The target is a STAS/SEC14 domain-containing protein from Hyphobacterium.

Target sequence: MASGANVTFRVDKSIIDLPGIFQACLLGSNDYRVSIENAQTLVRRFSTAPLNGVILDYSGCTLGHTMQQYNDIAATFGDGLPDGLPFAYVFNEKQVAHVLFMTRLLTGKSLQARAFPSMEEAHAWIIPAAGLYRENREQAA

Starting nanobody, numbered sequentially along the chain: QVQLVESGGGLVQAGGSLRLSCAASGFSVSSKAVYWYRQAPGKEREWVAAIHSSGSRKEYADSVKGRFTISRDNAKNTVYLQMNSLKPEDTAVYYCYVNYYRQYWGQGTQVTVSA

This is the structural model for those sequences.
């Protein structure tokens, strides 16, 4: 029974040759409890290592949260992630409305959020965005 | 600039209580989640509690649930950690933390719980 999300959490510095991009692929059923716990865990990862961007690939999972559940998830990310952090969703064609709603919520929380139909497009965008973010973060220190 | 200053630590007997304060400047404590972490000698820093921007969403590590309460006073721009029923294993330096434009840690306040 595939009742829980199979989440691969990895800091994938080798793919884009830019340290500090967190990339996860979410597979299976991604119910609210799993989503909120994963968001909290991701946020706490920043306490041990500064990250310069996040990619969440939802294309292999189901999305079915209510609007309030999306608001809670977005608040968790926005409250715990640094302002201006590049944040990419990767989605499949069935998820367009859900991902567009979530990126609007994250943008309202001061994240630099965008959605892409492929991992390739997400990488092409996030590499320069994360580089600029890192420069700004280092200068603000 | 963002600054976090902890206070309220001290020496207390087991079963006692302390209230820690984290005074923030450079951002509003109502705009980000604020976290408490602690670090005992020779151990890695561990998460203790969080209060989210709404103020109604709070989270606690299992080891402190039911004993610790996080709260905030927006007018004073301060987050609190009320620690009740303290145990010797709660002995640690307690830090507040926020992730605003980057990671910000306070200097820490020592809590020592004697048997």

The structures and effects described here come from computational prediction and may not reflect real binding.

H52->Y/Y100->L/R102->H versus the starting nanobody: stronger predicted binding. In CDR2, histidine only grazes the target's helical T76 and D79, whereas the larger tyrosine rests against both. In CDR3, L100 gives up packing against target D83 but keeps the hydrogen bond between their backbones. H102 reaches target A141 as well as R137, and may spare the binder some repulsion between arginines. The swaps share the credit, and the variant becomes the parent sequence.

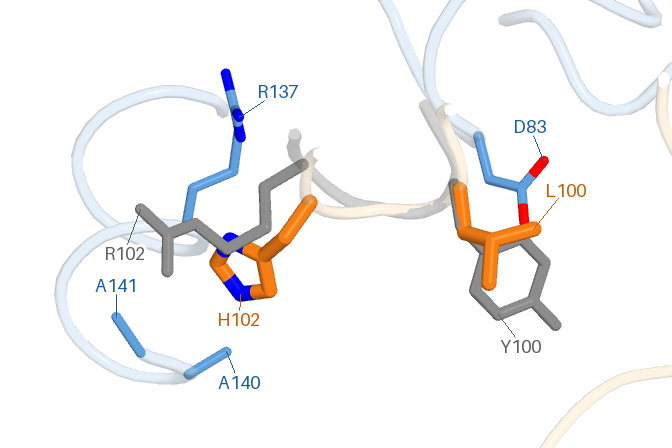
R102->H and Y100->L near target D83, R137 and A141, with old side chains gray, new ones orange and target residues blue. The close-ups each come from a single predicted structure, whose polar contacts are dashed; the description keeps to bonds found in a majority of the models.

With the parent sequence as the baseline, V29->F/Y101->L raises predicted affinity. Position 29, in CDR1, has no lasting target contact with either residue. In CDR3, leucine still lies against target Y133 and R137, though it loses tyrosine's contact with A140, and the binder's N99 gains packing against target F46. A compact hydrophobic group may suit the ring of Y133 and the hydrocarbon stem of R137, but an indirect effect of F29 is also possible. Both swaps are kept.

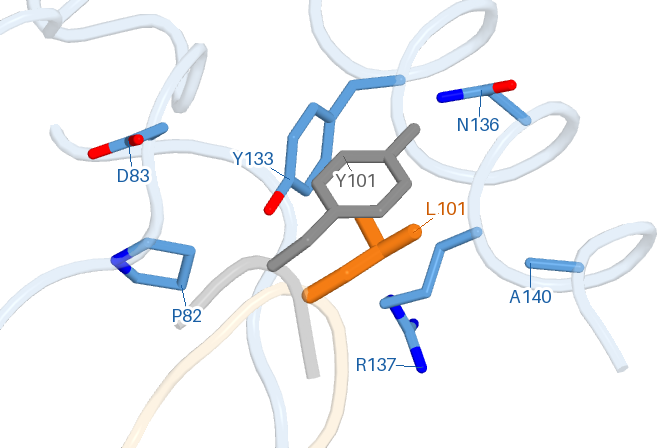
Y101->L beside target Y133, R137 and A140.

Modeling suggests that, upon S31->T/R57->M, the binder gains affinity. CDR1 position 31 merely brushes target D79 before and after. In CDR2, arginine's hydrogen bonds to target T76 and the D72 backbone give way to methionine lying along D72, A75 and T76. A flexible nonpolar chain can cover this helical surface without the cost of stripping water from a charge, which may explain the gain. Both swaps join the parent sequence.

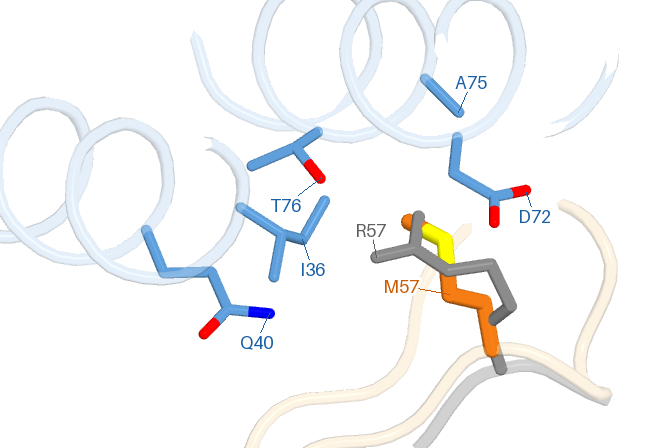
R57->M beside target D72, A75 and T76.

T31->G/Y97->R/L101->F is predicted to make binding much weaker. G31 remains marginal, R97 in CDR3 reproduces tyrosine's packing and backbone hydrogen bond at target S47, and F101 spreads onto target N136 and A140. However, binder K32 loses its bond to the target L81 backbone, and binder M57 leaves D72 and A75. The extra contact at the swapped sites evidently does not compensate, and the parent sequence stands.

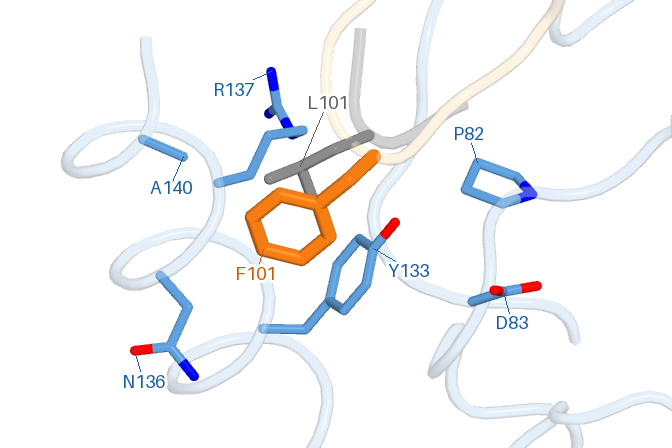
L101->F beside target Y133, N136, R137 and A140.

In the T31->K/N99->L/H102->F variant, the binder's modeled hold on the target is weaker. K31 only skims target G78 and D79, while F102 adds contact with A140. L99 reaches target P50, but its hydrocarbon side chain cannot replace asparagine's hydrogen bond to the G80 backbone. That loss may matter, as may binder M57 slipping off D72 and A75. The swaps are dropped.

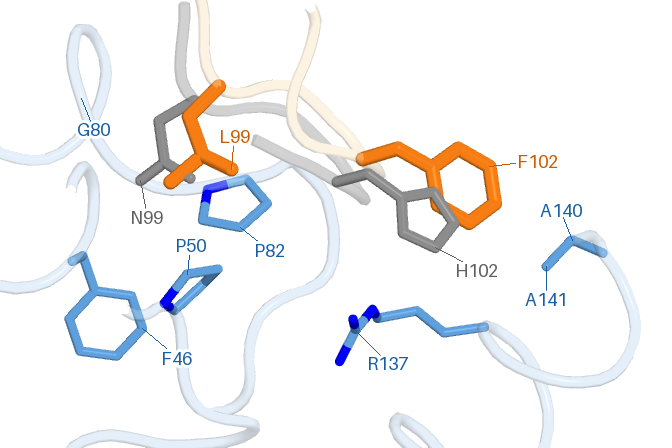
N99->L and H102->F among target F46, P50, G80, P82, A140 and A141.

T31->Q/S53->F versus the parent sequence: far weaker predicted binding. The model finds no reliable placement for this variant, so new contacts cannot be read. In the parent, T31 is peripheral, but CDR2's S53 hydrogen-bonds to target D79 through both backbone and side chain. Phenylalanine removes the hydroxyl and adds bulk, making it the likelier culprit. Neither swap is kept.

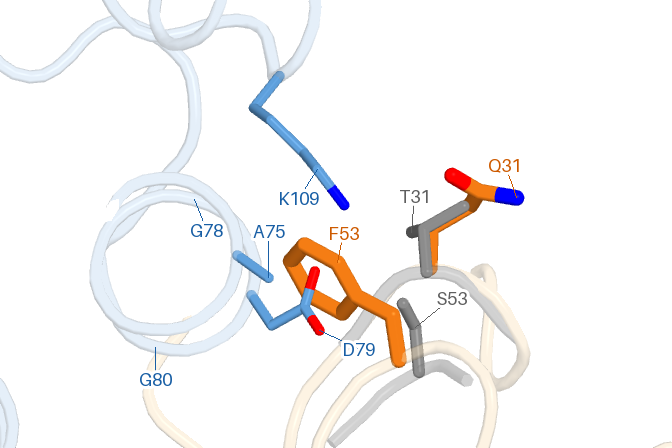
S53->F and T31->Q, laid onto the parent's pose, near target A75, G78, D79 and G80.

Relative to the parent sequence, Y52->R/N99->S/L101->N sharply lowers predicted affinity, and the docking becomes uncertain. The variant removes the binder's ring from target T76 and D79, shortens the side chain that reaches the G80 backbone, and puts a polar amide where leucine meets Y133 and R137. Any of these could be responsible, and all are discarded.

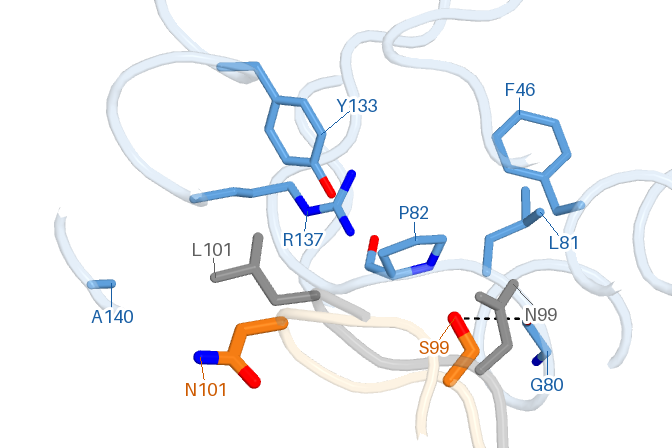
N99->S and L101->N near target F46, G80, P82, Y133 and R137.

Modeling suggests that, upon Y52->I/Y97->N, the binder loses much of its affinity. No trustworthy arrangement emerges. The parent's Y52 covers target T76 and D79, and its Y97 both leans on S47 and bonds to that residue's backbone. Branched isoleucine and short asparagine probably lack the shape and reach for these roles. The parent sequence is retained.

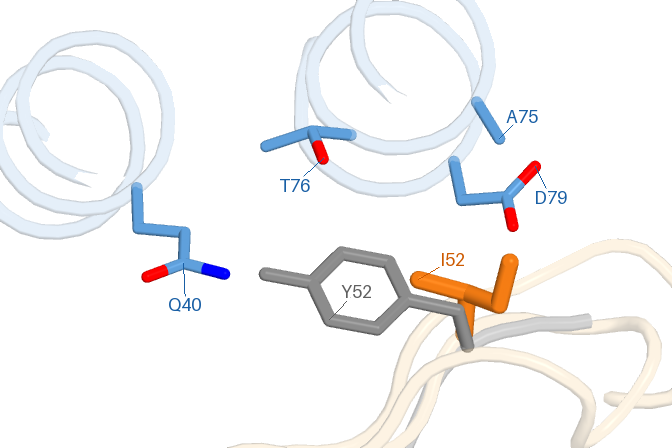
Y52->I, laid onto the parent's pose, near target Q40, T76 and D79.

S28->T/H102->F makes predicted binding much weaker. CDR1 position 28 has no steady contact either way. F102 again touches target A140 in addition to A141, while binder M57 loses contact with T76. These small changes do not explain so large a drop, and the variant is set aside.

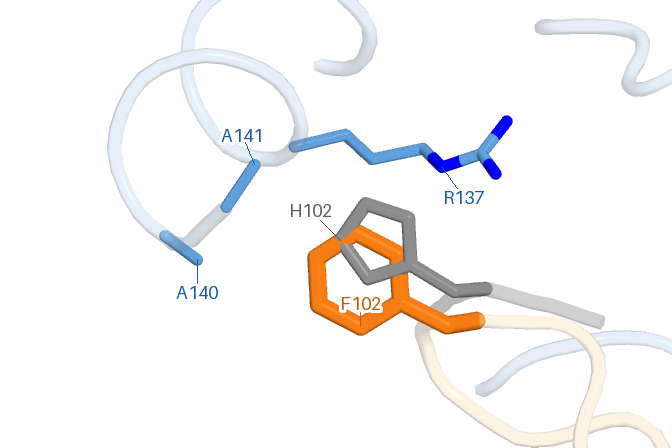
H102->F near target R137, A140 and A141.

In the K32->R/Y52->H/L101->R variant, the binder's hold is expected to be weaker. In CDR1, R32 preserves lysine's salt bridge to target D83 and bond to the L81 backbone, and adds bonds to the G78 and D79 backbones. But H52 no longer packs against target D79, and R101 hardly meets the target, perhaps repelled by R137. The lost packing seems to outweigh the added hydrogen bonds, so the parent sequence stays.

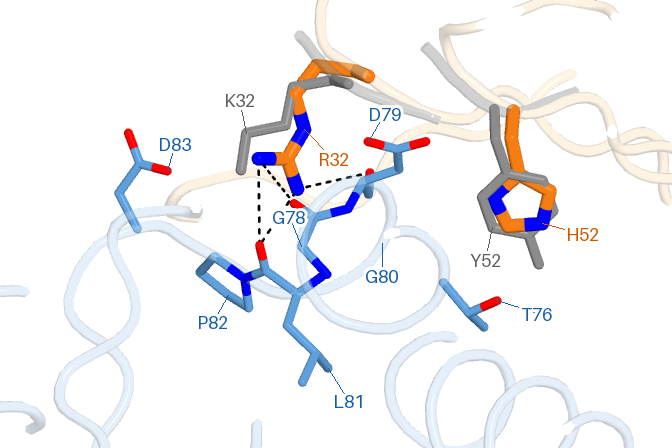
K32->R and Y52->H near target T76, G78, D79, L81 and D83.

A33->N/Y97->N/L101->F versus the parent sequence: much weaker in the model, with no dependable binding geometry. The parent's A33, in CDR1, sits against target D79 with their backbones hydrogen-bonded, so a larger residue may not fit. The variant also removes the tyrosine at target S47 and enlarges the residue facing Y133 and R137. These effects cannot be separated, and none of the swaps is adopted.

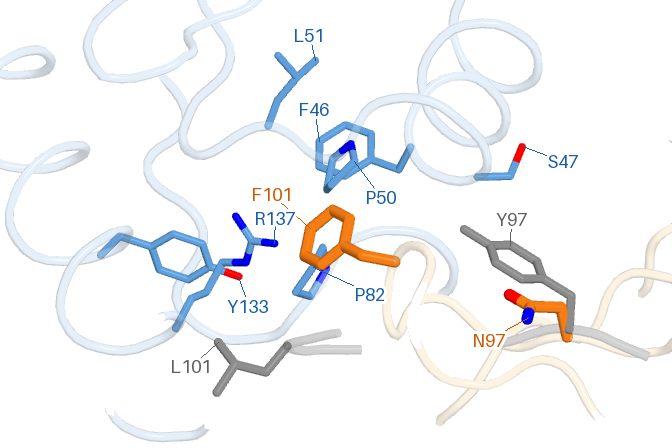
L101->F and Y97->N, laid onto the parent's pose, near target F46, S47, Y133 and R137.

Measured against the parent sequence, N99->Q/L101->F lowers predicted affinity. Glutamine lies along target G80, L81 and P82 but loses asparagine's bond to the G80 backbone and its contact with F46, suggesting that length matters as well as the amide. F101 keeps the packing against target Y133 and R137 without leucine's backbone hydrogen bond to R137. Binder K32 and Y97 also lose bonds to the target backbone, although binder L100 and Q103 gain some. The parent sequence is unchanged.

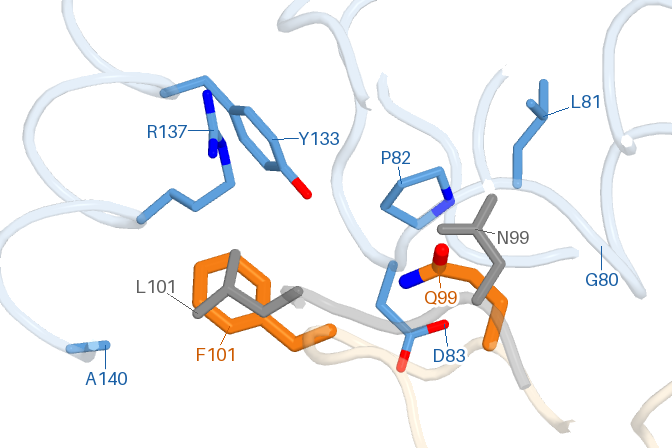
L101->F and N99->Q near target G80, L81, P82, Y133 and R137.

Modeling suggests that, upon Y35->R/Y52->F, the binder loses a great deal of affinity, and its position on the target is unresolved. The parent's Y35, in CDR1, rests on target V43 and R44, where an arginine would face a nonpolar group and a like charge. F52 keeps the ring that meets target T76 and D79 but lacks the hydroxyl. Position 35 is the more obvious suspect, though both swaps are abandoned.

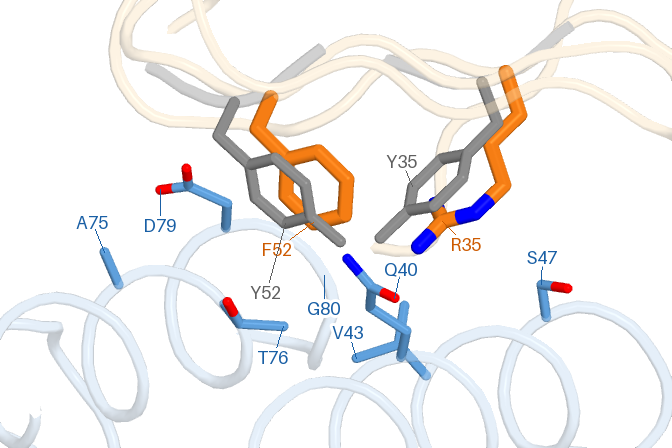
Y52->F and Y35->R near target V43, S47, T76 and D79.

Y52->R/L100->R is predicted to make binding far weaker, leaving no credible model of the complex. The parent's L100 only grazes target P82, while Y52 packs against T76 and D79. Arginines might seem suited to the acidic D79 and D83 nearby, but opposite charge apparently does not make up for the changed shape. The variant is not taken forward.

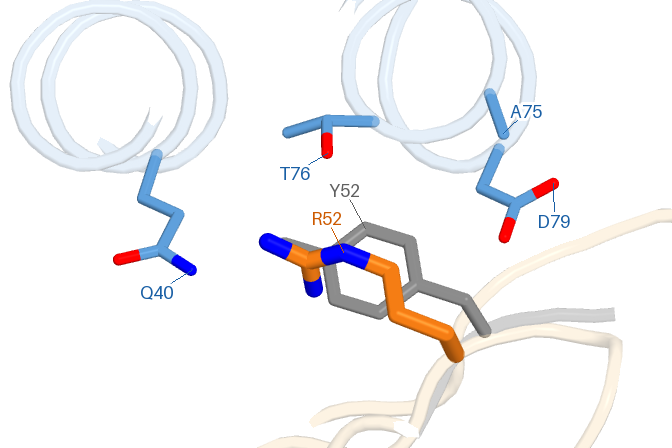
Y52->R near target Q40, T76 and D79.

In the Y52->S/M57->I/Y97->F variant, the binder's computed hold is much weaker. Small S52 leaves target T76 and scarcely reaches D79. Branched I57 touches D72 but misses A75 and T76. F97 still lies against target S47 but, lacking a hydroxyl, cannot bond to its backbone. Each swap gives up some contact, and the parent sequence remains.

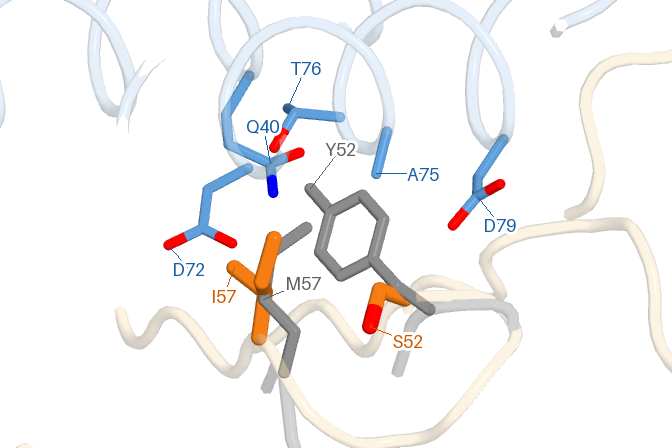
M57->I and Y52->S near target D72, A75, T76 and D79.

The best design overall carries V29->F/S31->T/H52->Y/R57->M/Y100->L/Y101->L/R102->H. It has a confidently modeled interface and is predicted to bind far better than the starting nanobody.

Final sequence: QVQLVESGGGLVQAGGSLRLSCAASGFSFSTKAVYWYRQAPGKEREWVAAIYSSGSMKEYADSVKGRFTISRDNAKNTVYLQMNSLKPEDTAVYYCYVNLLHQYWGQGTQVTVSA

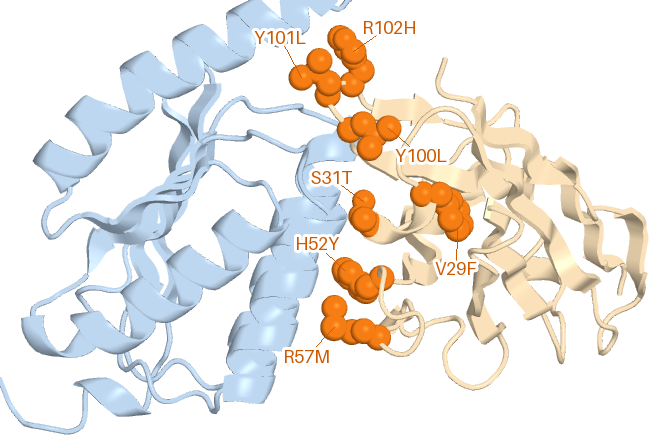
The whole final complex, with the target pale blue, the binder pale orange and side chains that differ from the start as orange spheres.

The predictions favor a binder that covers the target's helix from D72 to D79, with tyrosine at 52 and flexible, nonpolar methionine at 57. Around target D79 and the stretch leading to D83, they favor closely fitted partners: small A33, hydroxyl-bearing S53, positive K32 and the short amide of N99. The target's V43, R44 and S47 are met by the binder's aromatic Y35 and Y97 and framework Y37, W47 and W105, with binder E59 forming a salt bridge to R44. Near the target's C terminus, compact L101 and H102 are preferred.

Because the swaps always come in groups, each preference is an inference. The predictions argue against replacing the tyrosines at binder positions 35, 52 and 97, enlarging 33 or 53, altering N99, and placing phenylalanine at 101 or 102 or a polar or positive residue at 101. Added contacts appear to be worth little when they come at the cost of existing packing or of hydrogen bonds to the target's backbone.